# Fitting an antibody to a Campylobacter cell division protein

A surface that mixes charged and nonpolar groups poses a double problem: a binder must cover the greasy patches without leaving a buried charge unpaired. This largely helical site on a Campylobacter cell division protein set acidic and basic side chains among valines, leucines and aromatic rings.

Target sequence: MKTNDEKIAEQDLIYEINILLDAMLLYAGVKRERLADAAQLYIENIDVVLQNSDASGADEVIAVVEFLRSKYAELFENKG

Starting antibody Fv: VH: QITLKESGPTLVKPTQTLTLTCTFSGFDLDESRVLLSWIRQPPGKALEWLASIDKLDVKSYNPSLKSRLTVTKDTSKNQVVLTMTNMDPVDTATYYCAREYPSSLEYWGQGTLVTVSS VL: DIQMTQSPSSLSTSVGDRVTITCRASQDVLAFLAWYQQKPGKAPKLLIYDASTLQSGVASRFSGSGSGTDFTFTISSLQPEDVATYFCQQRYSGSDTFGQGTKLEIK

Co-folded model of the target and the binder:
Amino acid sequence: MKTNDEKIAEQDLIYEINILLDAMLLYAGVKRERLADAAQLYIENIDVVLQNSDASGADEVIAVVEFLRSKYAELFENKG
Amino acid sequence: QITLKESGPTLVKPTQTLTLTCTFSGFDLDESRVLLSWIRQPPGKALEWLASIDKLDVKSYNPSLKSRLTVTKDTSKNQVVLTMTNMDPVDTATYYCAREYPSSLEYWGQGTLVTVSS
Amino acid sequence: DIQMTQSPSSLSTSVGDRVTITCRASQDVLAFLAWYQQKPGKAPKLLIYDASTLQSGVASRFSGSGSGTDFTFTISSLQPEDVATYFCQQRYSGSDTFGQGTKLEIK
């Protein structure tokens, strides 16, 4: 059974992961009004991109973002 | 059972606008990773992708034709509509709609031949 | 825009022969590559997706391999019903570009 401190720490980590994903997508050039759509598509495409890629570590995230930039270009600002 | 069917005019005069409708059943466009794509094939020539649209209204267009193409959807009718402006005889082709999804990419409409002539 | 270069453009060979068709992408498409068979007057039929995964109901003599930019489609033993045009298609970008096609005939 998790203690109250362990539950709070886990919730804080989940929150940080989610806002890091959002920030990363914004820095990659995702339009602010399309952020939720891009995050949804990121999550939906993780497995298929990574099973077709040799990327590791941070390059895994980059591979998925570059796939979104190519497949779903409309989500991104022109300078993306 | 998944089906798609293209409908619209089969004869169009040069400069006119072509409007084609893809009516589909057996799936909803709101499914994960599903896109609806338009592809054409001039007689005896290669397949040429035109446009795609998904549940989030993310649209993609063939860059060489982008200024002439518009794709829209009406999910209440299970329809996707392609509009192509300023038709020319070189646009004579069979036009297909197809469902794009990684695990099942076999669903194409039967195609409709559109002839552009004066 | 990703260009797909398919070769050969046509091929004539004998029943029972191994057939090899190649497809090259102008940029990395990972394994997002499909192969289609098209018979005259018909819509294309999906044979292989994700470069090497055989579509359900497709005969096991068909196979695909490759990743990145270089892809190969193989028929291990050509059958009479395999006379058709074959297309590759990249599915990595929103443009979904196709190869020019390979017309396969039997001598």

Numbering ran sequentially along each chain, without an antibody numbering scheme. Each mutant was made from, and compared with, the best design so far, called the working design. Every structure and outcome here reflects how a predictive model saw the interface, and none was measured in a laboratory.

## 1. Heavy-chain Leu35 and Asp54

Two heavy-chain edits came together, leucine 35 to glutamine and aspartate 54 to glycine. Both original residues grazed target Tyr72, and Asp54 also brushed target Leu41. The mutant came out behind in the prediction. It yielded no reliable pose, and neither edit could be blamed alone.

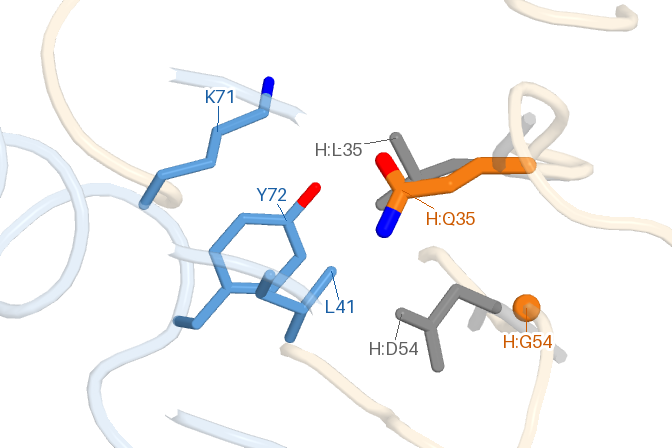
Heavy-chain leucine 35 to glutamine and aspartate 54 to glycine, overlaid on the earlier pose (old side chains gray, new orange, target Leu41, Lys71 and Tyr72 blue). Here and below, any dashes link polar atoms that lie close in one sampled model; a bond that most other predictions lack is treated as absent in the text.

## 2. Heavy-chain Ser32 and light-chain Tyr92

Heavy-chain serine 32 to alanine accompanied light-chain tyrosine 92 to tryptophan. The serine skimmed target Glu44, while the tyrosine lay against target Phe67 and Ser70 and hydrogen-bonded to the Glu66 backbone. Predicted affinity held about level, and neither edit was kept. Alanine rested on Glu44, and tryptophan covered the tyrosine's patch while bonding to Ser70, apparently an even exchange.

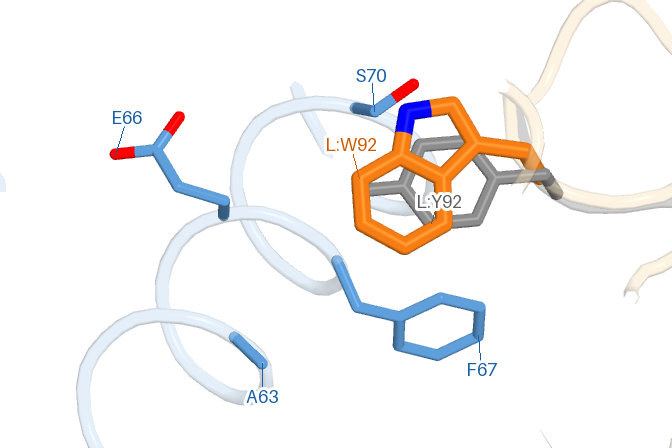
Light-chain tyrosine 92 to tryptophan, beside target Glu66, Phe67 and Ser70.

## 3. Heavy-chain Val58

The edit valine 58 to tyrosine enlarged a residue nestled against target Tyr72 and Leu75. Predicted affinity fell sharply. The antibody could not be placed with confidence, perhaps because the ring did not fit.

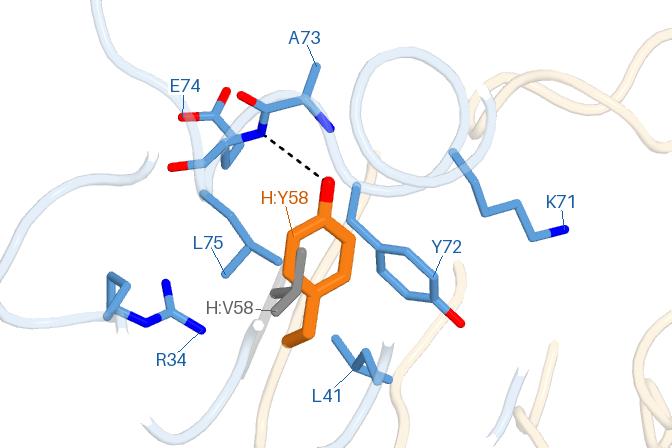
Heavy-chain valine 58 to tyrosine, near target Tyr72 and Leu75.

## 4. Light-chain Tyr92

Changing tyrosine 92 to threonine removed the ring covering target Phe67 and Ser70. The calculation strongly disfavored this mutant and gave no dependable pose. Since tryptophan had been tolerated, a broad aromatic face probably mattered here.

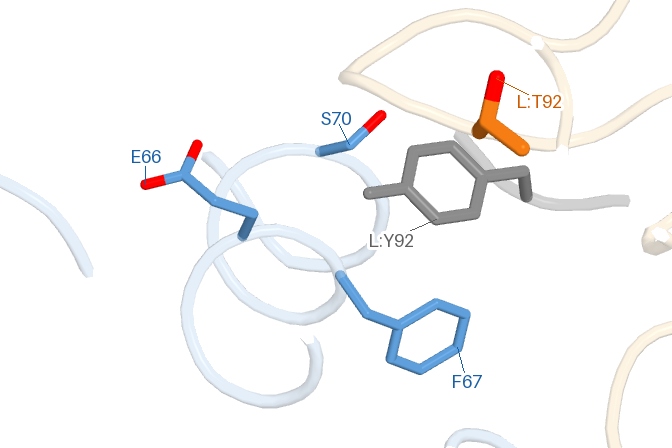
Light-chain tyrosine 92 to threonine, overlaid on the earlier pose by target Glu66, Phe67 and Ser70.

## 5. Heavy-chain Leu35

The edit leucine 35 to valine shortened a side chain that only just reached target Tyr72. The prediction was essentially unchanged, and leucine stayed. Valine made equally marginal contact, suggesting there had been little to lose.

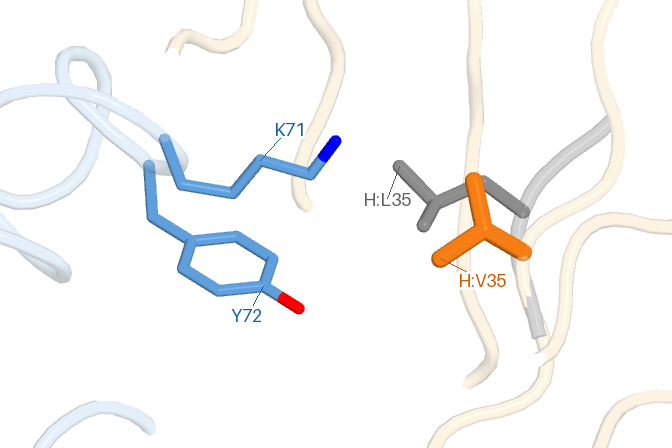
Heavy-chain leucine 35 to valine, near target Lys71 and Tyr72.

## 6. Light-chain Asp96

Changing aspartate 96 to tyrosine replaced a salt-bridge partner of target Lys71. The mutant came out far behind in the prediction. No trustworthy pose emerged, plausibly because the charge pair had helped anchor the antibody.

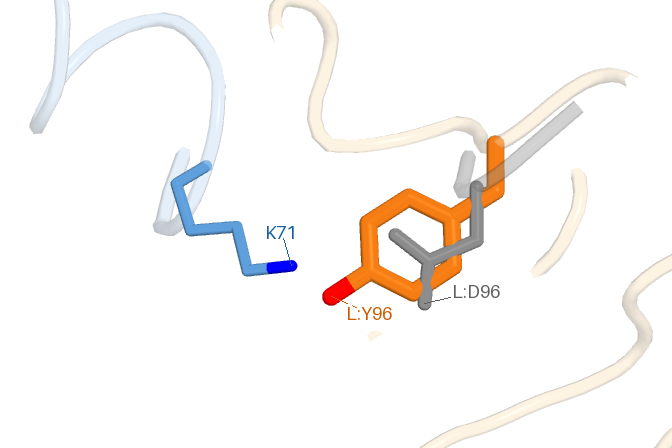
Light-chain aspartate 96 to tyrosine, overlaid on the earlier pose by target Lys71.

## 7. Heavy-chain Val58

The edit valine 58 to glutamine put an amide where hydrocarbon had met target Tyr72 and Leu75. Predicted affinity dropped steeply, and the pose was uncertain. Like tyrosine, glutamine was longer and more polar than valine, so either property might have been responsible.

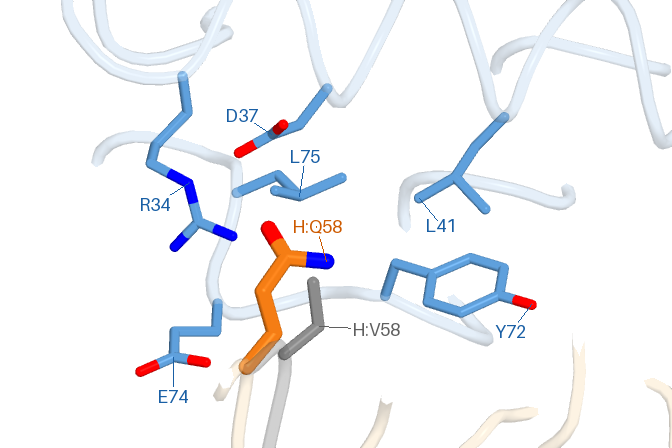
Heavy-chain valine 58 to glutamine, overlaid on the earlier pose by target Tyr72 and Leu75.

## 8. Heavy-chain Ser32 and Leu35

This mutant combined serine 32 to alanine with leucine 35 to phenylalanine, at positions that lightly touched target Glu44 and Tyr72, respectively. It came out ahead in the prediction, and both edits entered the working design.

Alanine settled against Glu44, phenylalanine pressed on target Lys71 and Tyr72, and light-chain Arg91 no longer held its positive charge near that lysine. The ring may have filled a gap left by leucine and valine, but neither edit was tested alone.

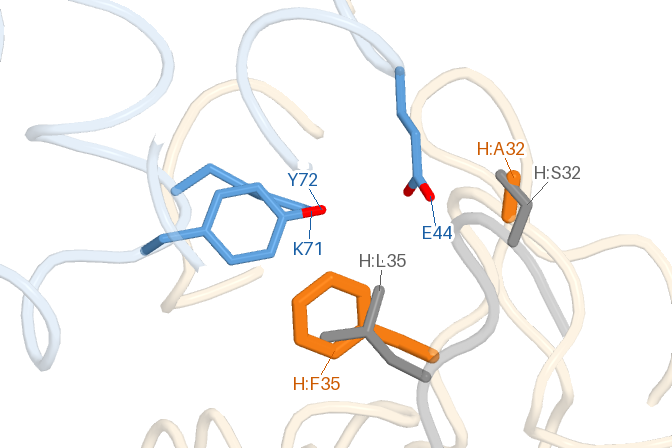
Heavy-chain serine 32 to alanine and leucine 35 to phenylalanine, with target Glu44, Lys71 and Tyr72.

## 9. Light-chain Gly94

The edit glycine 94 to tryptophan added bulk at a backbone-to-backbone hydrogen bond with target Ser70. It was heavily disfavored by the calculation. The bond survived and the ring met target Ser70 and Lys71, but light-chain Tyr92 traded a bond to the target Phe67 backbone for one to Ser70. The loop may have depended on glycine's flexibility.

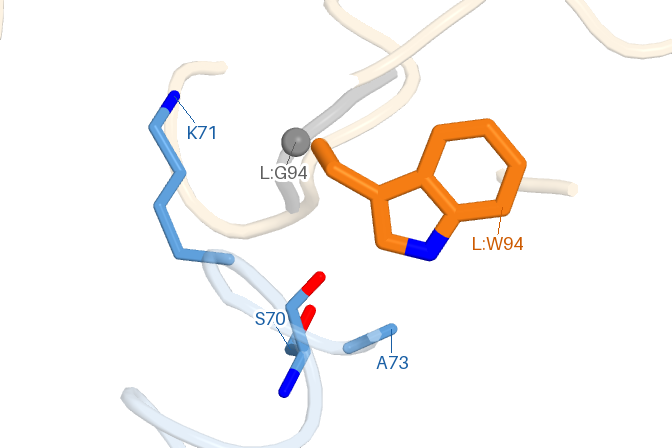
Light-chain glycine 94 to tryptophan, beside target Ser70, Lys71 and Ala73.

## 10. Light-chain Ala31 and Asp96

Alanine 31 to asparagine was paired with aspartate 96 to tyrosine. The alanine touched target Asn52, and the aspartate formed a salt bridge with target Lys71. Predicted affinity fell a long way.

Asparagine kept the Asn52 contact, but tyrosine offered Lys71 only a hydrogen bond. Light-chain Arg91 lost its backbone bond to that lysine and brought its charge close again, while light-chain Tyr92 lost its bond to target Phe67. Given mutant 6, the missing salt bridge was the likelier cause.

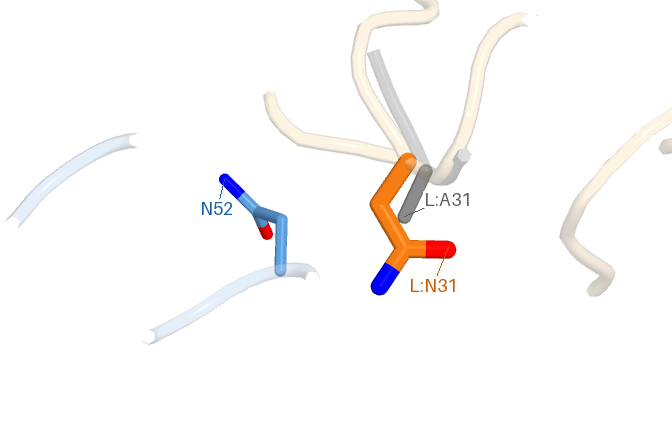
Light-chain alanine 31 to asparagine, beside target Asn52.

## 11. Heavy-chain Val58 and light-chain Phe32

Heavy-chain valine 58 to aspartate came with light-chain phenylalanine 32 to leucine. The valine met target Tyr72 and Leu75, and the phenylalanine spanned target Val48, Val49, Asn52 and Phe67. The pair finished far behind in the prediction, without a credible pose. Either nonpolar contact could have suffered.

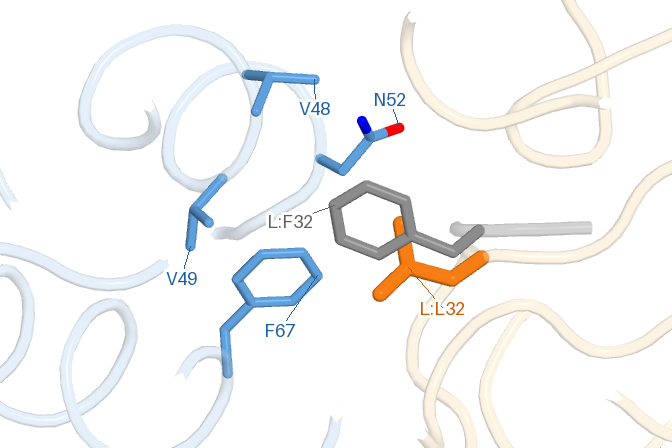
Light-chain phenylalanine 32 to leucine, overlaid on the earlier pose by target Val48, Val49, Asn52 and Phe67.

## 12. Heavy-chain Val58 and light-chain Asp50

Heavy-chain valine 58 to tyrosine, beside target Tyr72 and Leu75, was joined by light-chain aspartate 50 to tyrosine, which replaced a hydrogen-bond partner of target Asn52. The calculation strongly disfavored the combination and left its placement unresolved. The heavy-chain edit alone had been very costly in mutant 3, so little could be inferred about its companion.

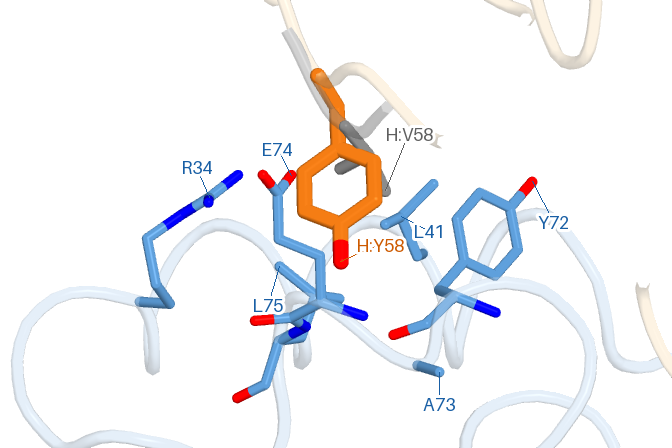
Heavy-chain valine 58 to tyrosine, overlaid on the earlier pose by target Tyr72 and Leu75.

## 13. Light-chain Asp50

The edit aspartate 50 to serine trimmed a residue that leaned on and hydrogen-bonded to target Asn52. Predicted affinity fell. Serine kept the bond but lost the packing, and light-chain Arg91 again approached the like charge of target Lys71. Either change might have contributed.

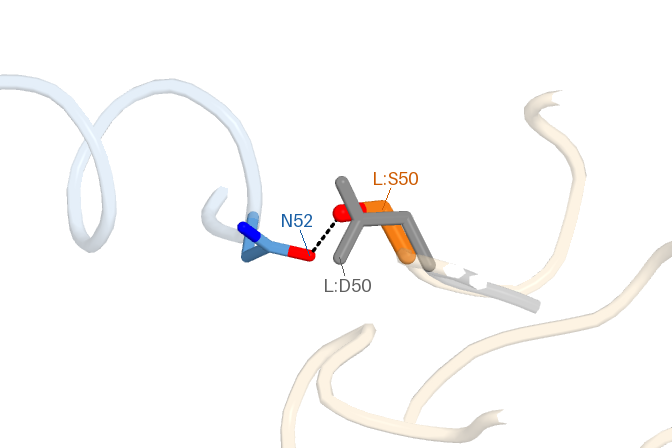
Light-chain aspartate 50 to serine, beside target Asn52.

## 14. Light-chain Leu30

Changing leucine 30 to valine shortened another side chain resting on target Asn52. This mutant came out behind in the prediction. The contact persisted and so did not explain the loss, although renewed repulsion between light-chain Arg91 and target Lys71 may have played a part.

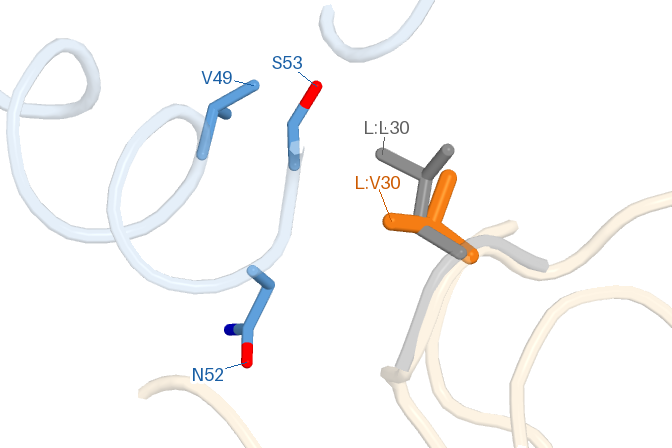
Light-chain leucine 30 to valine, near target Val49, Asn52 and Ser53.

## 15. Heavy-chain Leu56

The edit leucine 56 to phenylalanine altered a residue lying across target Asp37, Gln40 and Leu41, its backbone hydrogen-bonded to target Arg34. Predicted affinity rose, and the edit joined the working design. The partners stayed the same, leaving the reason open, though the ring perhaps covered them more fully.

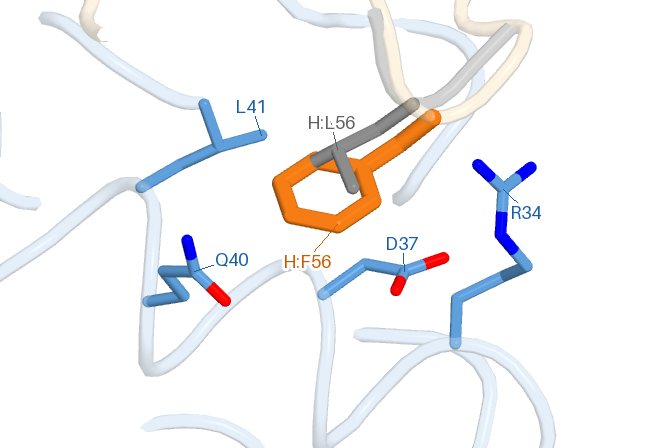
Heavy-chain leucine 56 to phenylalanine, with target Arg34, Asp37, Gln40 and Leu41.

## 16. Light-chain Arg91

Changing arginine 91 to leucine removed the charge from a residue whose backbone hydrogen-bonded to target Lys71. The calculation favored the edit, and it was kept. The backbone bond remained. Less positive charge around the lysine may have helped, although the working design had shown no close repulsion there.

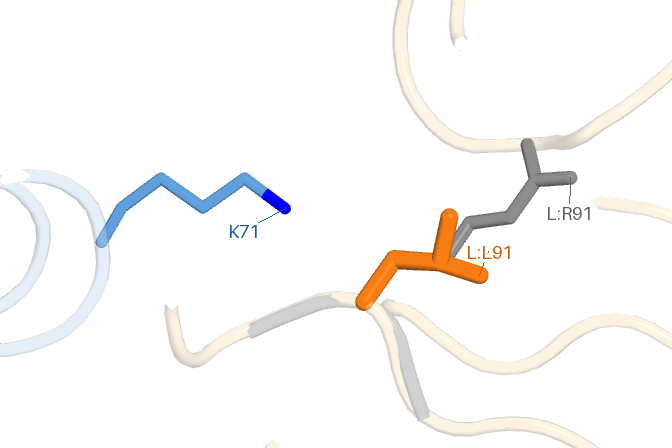
Light-chain arginine 91 to leucine, beside target Lys71.

## What the predictions favored

Mutant 16 was the best design overall, far ahead of the start in predicted affinity. It carried heavy-chain Ala32, Phe35 and Phe56 with light-chain Leu91, and its interface was modelled with confidence.

Final sequence: VH: QITLKESGPTLVKPTQTLTLTCTFSGFDLDEARVFLSWIRQPPGKALEWLASIDKFDVKSYNPSLKSRLTVTKDTSKNQVVLTMTNMDPVDTATYYCAREYPSSLEYWGQGTLVTVSS VL: DIQMTQSPSSLSTSVGDRVTITCRASQDVLAFLAWYQQKPGKAPKLLIYDASTLQSGVASRFSGSGSGTDFTFTISSLQPEDVATYFCQQLYSGSDTFGQGTKLEIK

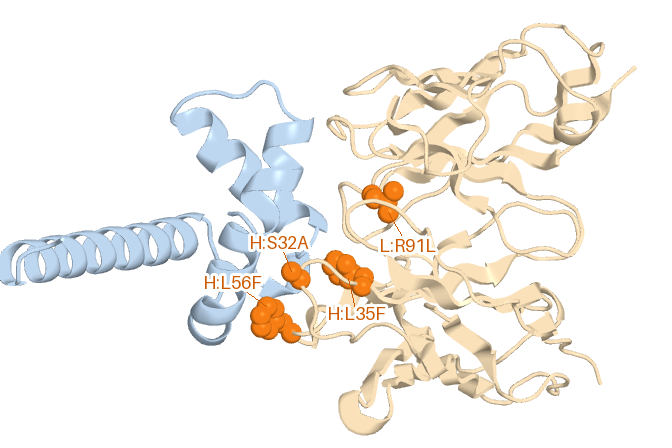
The final complex, with the target pale blue, the antibody pale orange and the changed side chains as orange spheres.

The predictions favored a binder that met target Lys71 with acids, light-chain Asp96 and heavy-chain Glu100, and with uncharged leucine at light-chain position 91. Heavy-chain Lys55 likewise paired with target Glu44, although neither it nor heavy-chain Glu100 was varied.

Around these charges, the favored design laid aromatic rings on the target: heavy-chain Phe35 on Lys71 and Tyr72, heavy-chain Phe56 by Leu41, and light-chain Phe32 and Tyr92 around Phe67. Compact, nonpolar heavy-chain Val58 suited target Tyr72 and Leu75, while light-chain Gly94 suited the backbone bond to target Ser70.

By the calculation, the things to avoid were larger or polar residues at heavy-chain position 58 and, in the light chain, bulk at 94, loss of the acid at 96 or the ring at 92, and shorter side chains at 30 and 50 beside target Asn52.